# Editing a nanobody against an HPt domain-containing protein

The target is an HPt domain-containing protein from a BD1-7 clade bacterium.

Target sequence: MTQPTVDDLALKELRAIMGEDFQLLVDTFVQDSQVRIESIKQAIEGLDAEALRVAAHSFKGSALNLSAGKLTELCRQLEQKGRDGTLEGAAQILMDIRTEYDAVRAHLRAE

Starting nanobody, numbered sequentially along the chain: QVQLQESGGGLVQAGGSLRLSCTASGRTFGLEHMGWFRQAPGKDREFVAAIHWSRGSTDNAGSVKGRFTISRDNAKNTVYLQMNSLKPEDTAVYYCAALILLNPNILYFYLYWGQGTQVTVSS

Co-folded model of the target and the binder:
């Protein structure tokens, strides 16, 4: 059994209380995630650990908001690398982030 | 840091009415929605009703539609649940919930919960 990409119970409660506003949350997450992934890529290419920390931190917050636990953990790892001042291994974590983000996006659109 | 204080629960006969109240205090800037969920023993917590704080639009779960009415008093940061025509299946702990928008730039929300108030509907 694969581990779920999001916590469906927590997401169900959020969806229920937000009603029609939930779609705005999903759309904003998708749009912002594309920007955040690009920012992380640019920080890695530019060897800019502080930019990596900032972008990863922001993406972590968005993922946590949607109860996307695996994505949140990957963002936390990148944030820690930025905090440590290193880019070592960051490119692989970004690849894992892209894979997990695609799964989260597909899950949210399937509703 | 938001605190939610529920009141108004109790024991009522089937067919009766109760009115629940919940007051939000603390950092209530960004309050987007308030609502009610309920949890019966051995069951998952389920949605009951919600109200959009600024617009006042409401949504009710199908099982309570026509019997329960959610309303608000913005000046008091208080949401109400008027429960009419109560049935034994409405017996549960009722939880107030408040959804706060903490960062509008990324739509970062946090869902706060009250301690719950018991509603018991006897046959």
């Amino acid at each position: 059994m694969t581990q779920p990409t999001v916590d469906d119970l927590a997401l169900k409660e959020l969806r229920a209380i937000m009603g029609e506003d939930f779609q705005l949350l999903v759309d904003t997450f998708v749009q912002d995630s594309q920007v955040r992934i690009e920012s992380i890529k640019q920080a890695i290419e530019g060897l800019d650990a502080e930019a990596l920390r900032v972008a990863a931190h922001s993406f972590k917050g968005s993922a946590l908001n949607l109860s996307a636990g695996k994505l949140t953990e990957l963002c936390r790892q990148l944030e820690q690398k930025g905090r440590d001042g290193t880019l070592e291994g960051a490119a692989q974590i970004l690849m894992d982030i892209r894979t997990e983000y695609d799964a989260v996006r597909a899950h949210l659109r399937a509703e | 840091q938001v605190q939610l204080q529920e009141s108004g629960g109790g024991l009522v006969q089937a067919g009766g009415s109760l009115r629940l109240s919940c007051t939000a205090s603390g950092r209530t800037f960004g309050l987007e929605h308030m609502g009610w969920f309920r949890q019966a023993p051995g069951k998952d917590r389920e949605f009951v009703a919600a109200i959009h704080w600024s617009r006042g639009s409401t949504d009710n779960a199908g099982s309570v539609k026509g019997r329960f009415t959610i309303s608000r008093d913005n000046a008091k940061n208080t949401v109400y649940l008027q429960m009419n025509s109560l049935k034994p299946e409405d017996t549960a702990v009722y939880y107030c919930a408040a959804l706060i928008l903490l960062n509008p730039n990324i739509l970062y929300f946090y869902l706060y919960w009250g301690q719950g108030t018991q509603v018991t509907v006897s046959s």

All structures and binding outcomes here are computed predictions, not measurements.

## 1. R55Q

Problem: What does R55Q do in the binder's CDR2 loop?

Solution: The candidate ranks far worse than the starting design, which remains the incumbent. Arg55 forms a salt bridge with target Asp21. With neutral glutamine, no reliable binding pose emerges, suggesting that the charge pair helps anchor the nanobody.

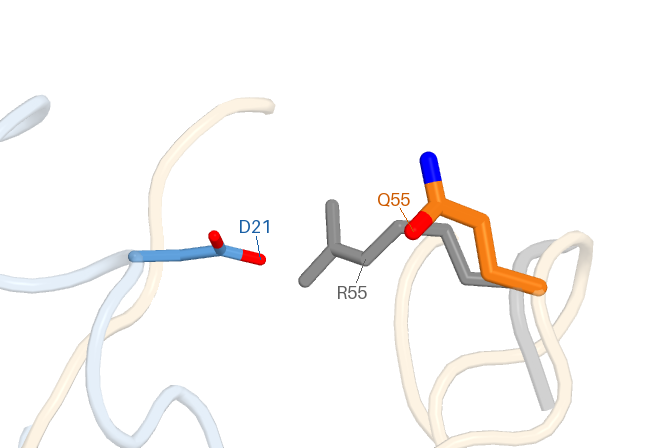
R55Q near target Asp21, overlaid on the incumbent's pose, with the old side chain gray, the new one orange and target residues blue. Throughout, dashed lines are the polar contacts of just the one model drawn; the description keeps to bonds found in a majority of the models.

## 2. H52N

Problem: How does H52N, also in CDR2, fare?

Solution: It is predicted to be tolerated, without gain, so His52 stays. Histidine only grazes target Asp21, whereas asparagine hydrogen-bonds to it. An extra bond need not improve a design.

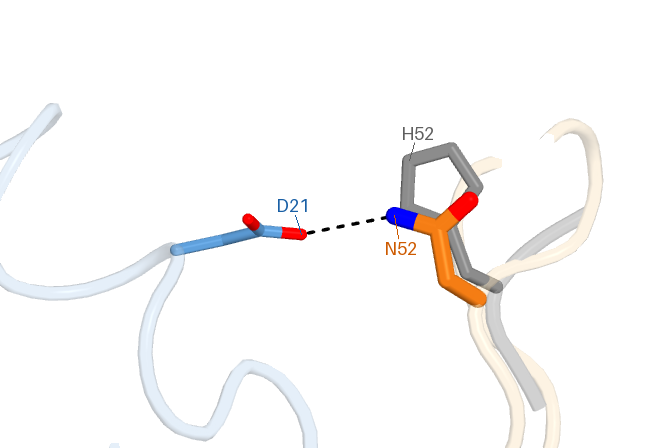
H52N beside target Asp21.

## 3. G35K

Problem: What follows from G35K in CDR1?

Solution: The calculation strongly disfavors it, and it is dropped. Gly35 lies just within reach of target Ile17, and the lysine candidate cannot be placed confidently. There may be no room for a long, charged side chain.

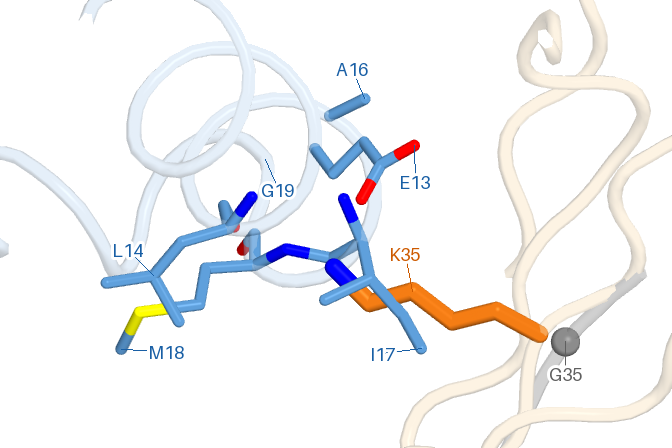
G35K overlaid on the incumbent's pose, near target Glu13, Leu14, Ala16, Ile17, Met18 and Gly19.

## 4. H52S and L99H

Problem: What if H52S in CDR2 accompanies L99H in CDR3?

Solution: The pair ranks far worse and is discarded. His52 has little contact to lose, but Leu99 rests against target Leu14, Ile17 and Met18. Polar histidine may suit that hydrophobic patch poorly, though with two edits and no dependable pose, the cause is uncertain.

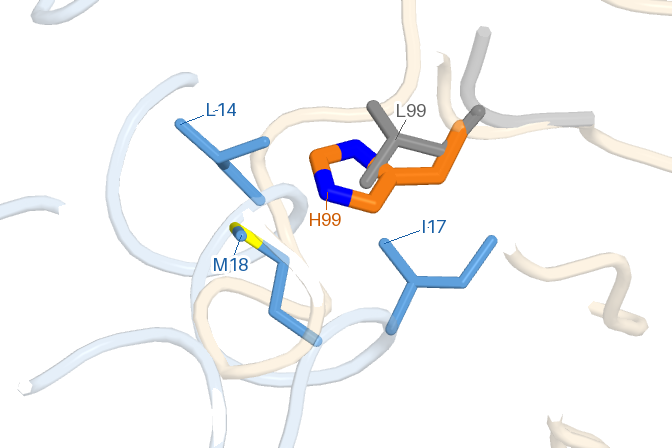
L99H overlaid on the incumbent's pose, with target Leu14, Ile17 and Met18.

## 5. F109W

Problem: How does F109W in CDR3 compare?

Solution: It ranks about the same, and Phe109 stays. Both rings lie against target Met18 and Leu25, so the larger one appears to fit, although the backbone hydrogen bond to target Asn65 is lost.

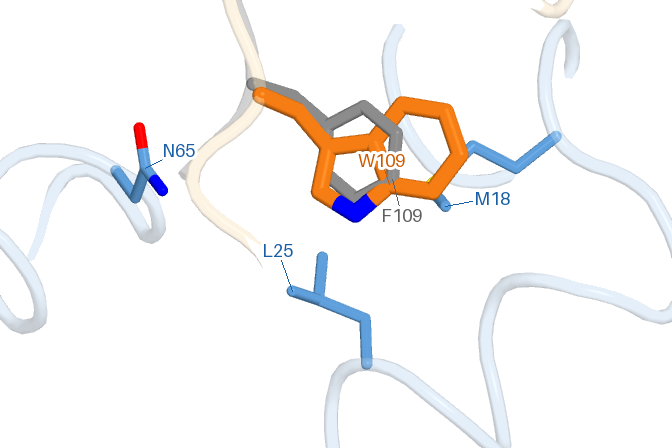
F109W with target Met18, Leu25 and Asn65.

## 6. A97V and Y108S

Problem: What comes of combining A97V and Y108S in CDR3?

Solution: The pair is predicted to be tolerated, leaving the incumbent in place. Valine meets target Ile17 more fully than alanine, while binder Leu111 loses that contact. Small serine gives up most of tyrosine's contact with target Asn65. Gains and losses may cancel.

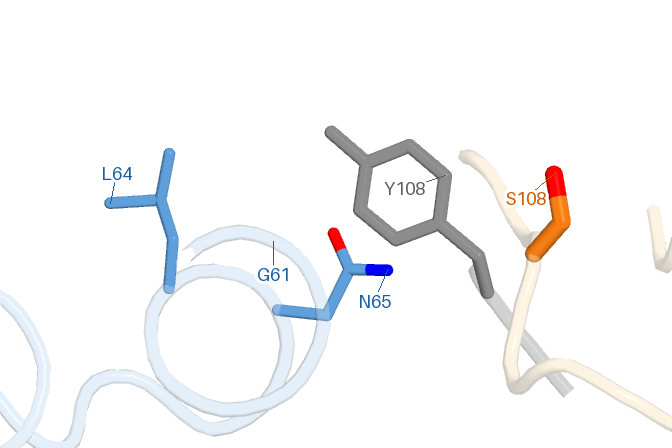
Y108S with target Gly61, Leu64 and Asn65.

## 7. G35Q

Problem: What does G35Q do in CDR1?

Solution: It is predicted to be severely damaging, so Gly35 stays. Like lysine, glutamine beside target Ile17 leaves no trustworthy pose. Because glutamine is neutral, bulk is a likelier shared cause than charge.

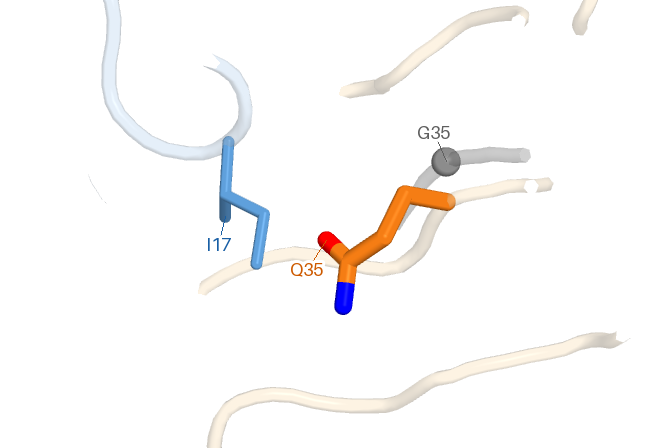
G35Q beside target Ile17.

## 8. N103D and Y110R

Problem: How do the CDR3 edits N103D and Y110R fare together?

Solution: The candidate ranks better and becomes the incumbent. Both edits introduce charge, but neither position touches the target consistently, before or after. The contacts do not explain the gain, and neither edit can be credited alone.

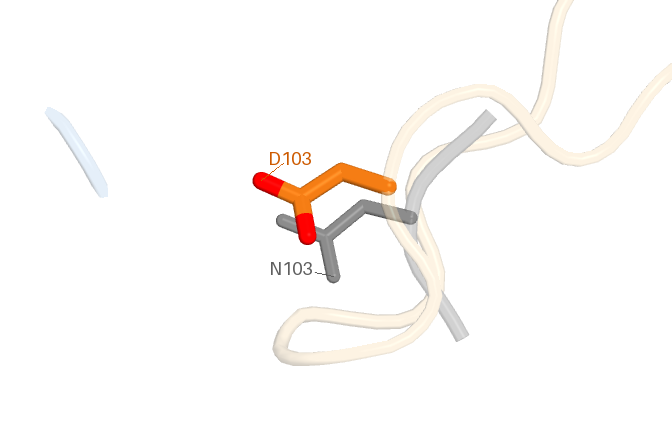
N103D, with no target residue close enough to draw.

## 9. L107I and F109L

Problem: What happens with L107I and F109L in CDR3?

Solution: The calculation favors the pair, and both carry forward. Position 107 loses contact with target Thr28, and position 109 with target Met18. Leu109 still rests on target Leu25 and Asn65, and both backbone hydrogen bonds to Asn65 survive. The new aliphatic shapes may seat the loop more comfortably, but the contacts show no clear reason.

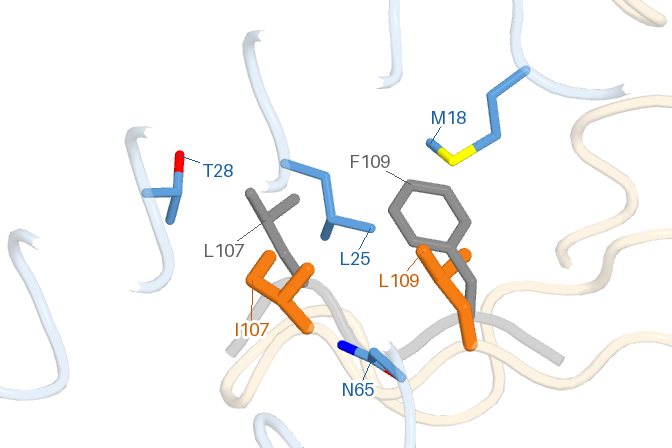
L107I and F109L with target Met18, Leu25, Thr28 and Asn65.

## 10. A97G

Problem: What is the effect of A97G at the start of CDR3?

Solution: The candidate ranks about level with the incumbent, which keeps Ala97. Alanine and glycine both merely brush target Ile17, so the methyl group seems to contribute little.

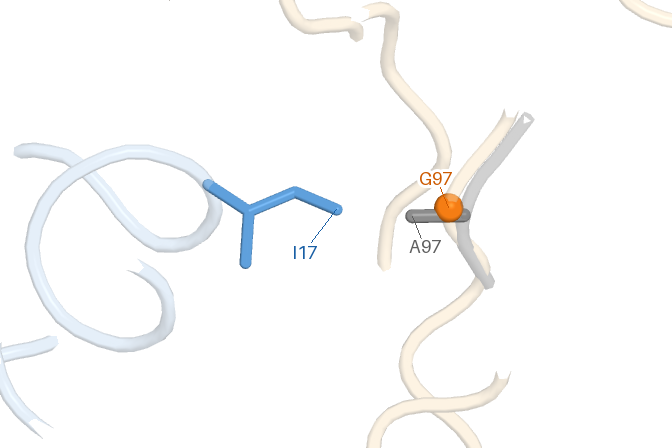
A97G beside target Ile17.

## 11. H33Y

Problem: Where does H33Y in CDR1 rank?

Solution: It ranks worse and is set aside. His33 touches target Ile17, Met18 and Asp21, hydrogen-bonding to Asp21 and the Ile17 backbone. Tyrosine still bonds to Asp21 but no longer packs against it, and its backbone bond moves to Met18. Binder Leu109 also loses its packing against target Asn65. The longer side chain may disturb the fit.

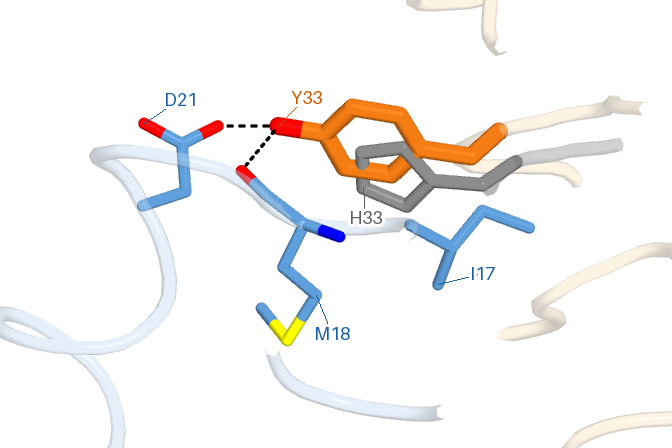
H33Y with target Ile17, Met18 and Asp21.

## 12. L99F and Y108L

Problem: What do L99F and Y108L do together in CDR3?

Solution: They are strongly disfavored by the calculation, and the incumbent stands. Phe99 retains leucine's contacts with target Leu14 and Met18, while position 108 shifts from target Leu64 to Gly61. The new ring might crowd the hydrophobic patch, but this candidate alone cannot separate the edits.

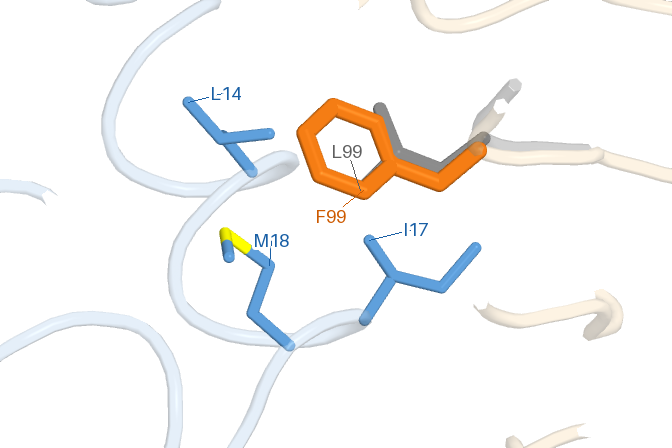
L99F with target Leu14, Ile17 and Met18.

## 13. M34P and A50G

Problem: How does M34P in CDR1 fare alongside A50G in CDR2?

Solution: The pair is predicted to be damaging and is not kept. Gly50 loses alanine's contact with target Ile17. In the binder's framework, Phe47 picks up that contact, while Phe37 loses target Ala16. Position 34 hardly meets the target either way, but proline could strain the backbone. Either edit may be responsible.

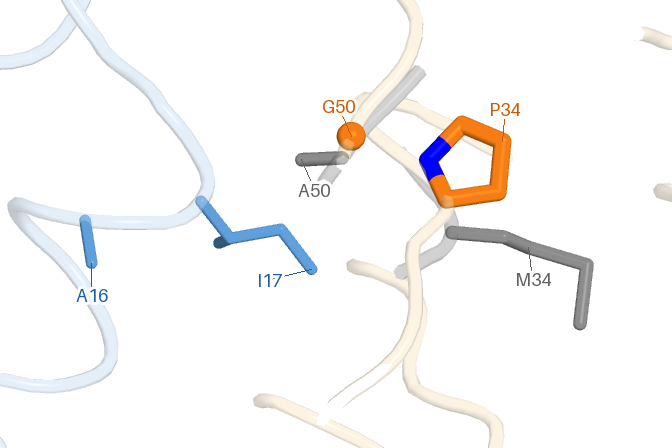
M34P and A50G with target Ala16 and Ile17.

## 14. Y108L

Problem: What does Y108L do by itself?

Solution: It is predicted to be advantageous and joins the incumbent. Tyrosine leans on target Leu64, whereas leucine settles against target Gly61, perhaps fitting the shallow helix surface that glycine leaves open. This also implicates L99F, alone or in combination, in candidate 12's decline.

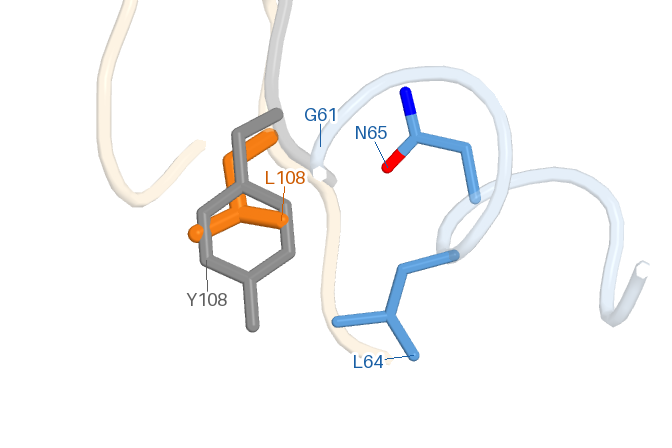
Y108L with target Gly61, Leu64 and Asn65.

## 15. L99N

Problem: What follows from L99N in CDR3?

Solution: The candidate ranks far worse, so Leu99 stays. Leucine nestles against target Leu14 and Met18, which polar asparagine only skims. Binder His33 also loses its bond to the target's Ile17 backbone. Binder Leu109 trades packing against target Asn65 for Met18, and binder Leu111 reaches target Glu13. Losing a well-fitted hydrophobic side chain appears to unsettle the wider interface.

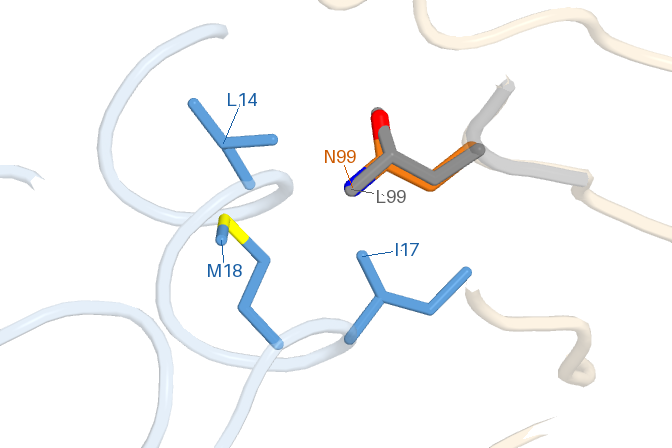
L99N with target Leu14, Ile17 and Met18.

## 16. H33K

Problem: How does H33K in CDR1 compare?

Solution: It is disfavored by the calculation, and His33 remains. Lysine hydrogen-bonds to the backbones of target Ile17 and Met18 but, despite its positive charge, loses histidine's bond to Asp21. Binder Arg55 loses its salt bridge, while binder Ala50 and Leu99 lose target Ile17 and Leu14, respectively. Together with the tyrosine result, this suggests that histidine's compact geometry matters.

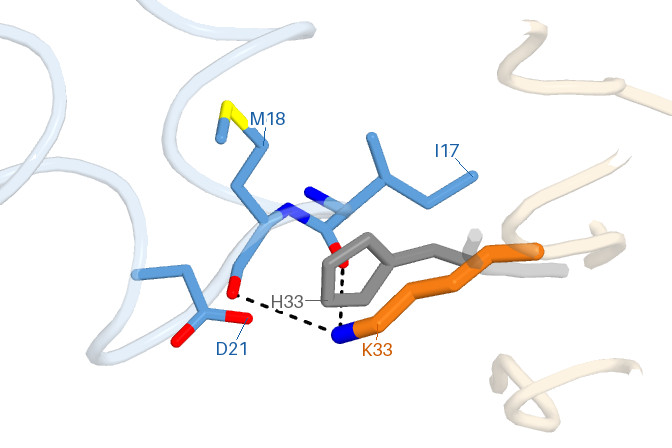
H33K with target Ile17, Met18 and Asp21.

## What this target wants from a binder

The best design is candidate 14, carrying N103D, L107I, Y108L, F109L and Y110R. It ranks far better than the start, and its predicted interface is moderately confident.

Final sequence: QVQLQESGGGLVQAGGSLRLSCTASGRTFGLEHMGWFRQAPGKDREFVAAIHWSRGSTDNAGSVKGRFTISRDNAKNTVYLQMNSLKPEDTAVYYCAALILLDPNIILLRLYWGQGTQVTVSS

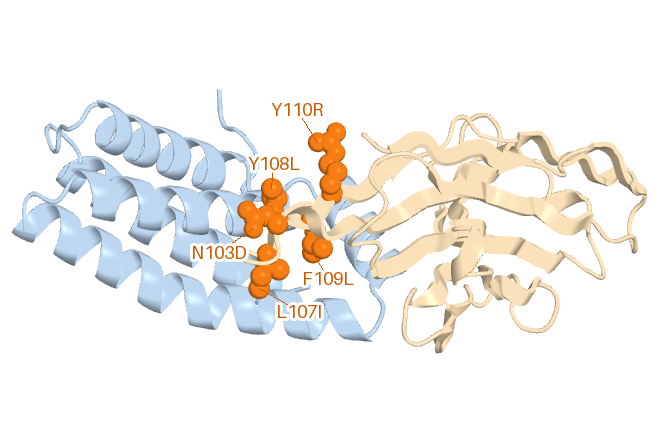
The final complex, with the target pale blue, the binder pale orange and side chains that differ from the start as orange spheres.

The predictions favor hydrophobic cover for the target's helical Leu14, Ala16, Ile17 and Met18, supplied by binder Phe37, Phe47, Ala50, Leu99 and Leu111. Leucine is preferred at 99, and glycine at nearby 35. Beside this patch, target Asp21 is best served by compact, hydrogen-bonding His33 and positive Arg55. Binder Arg45 and Trp113 engage target Glu13, though neither is tested.

Along the target's His57 to Asn65 stretch, the predictions favor aliphatic side chains at binder positions 106 to 109, with backbone hydrogen bonds to Asn65, although Ile106 is untested. Binder Asp103 and Arg110 are favored as a pair without any steady target contact.

The predictions argue against bulk at binder position 35, neutralizing Arg55, longer side chains at 33, polar or aromatic replacements for Leu99, and combining Pro34 with Gly50.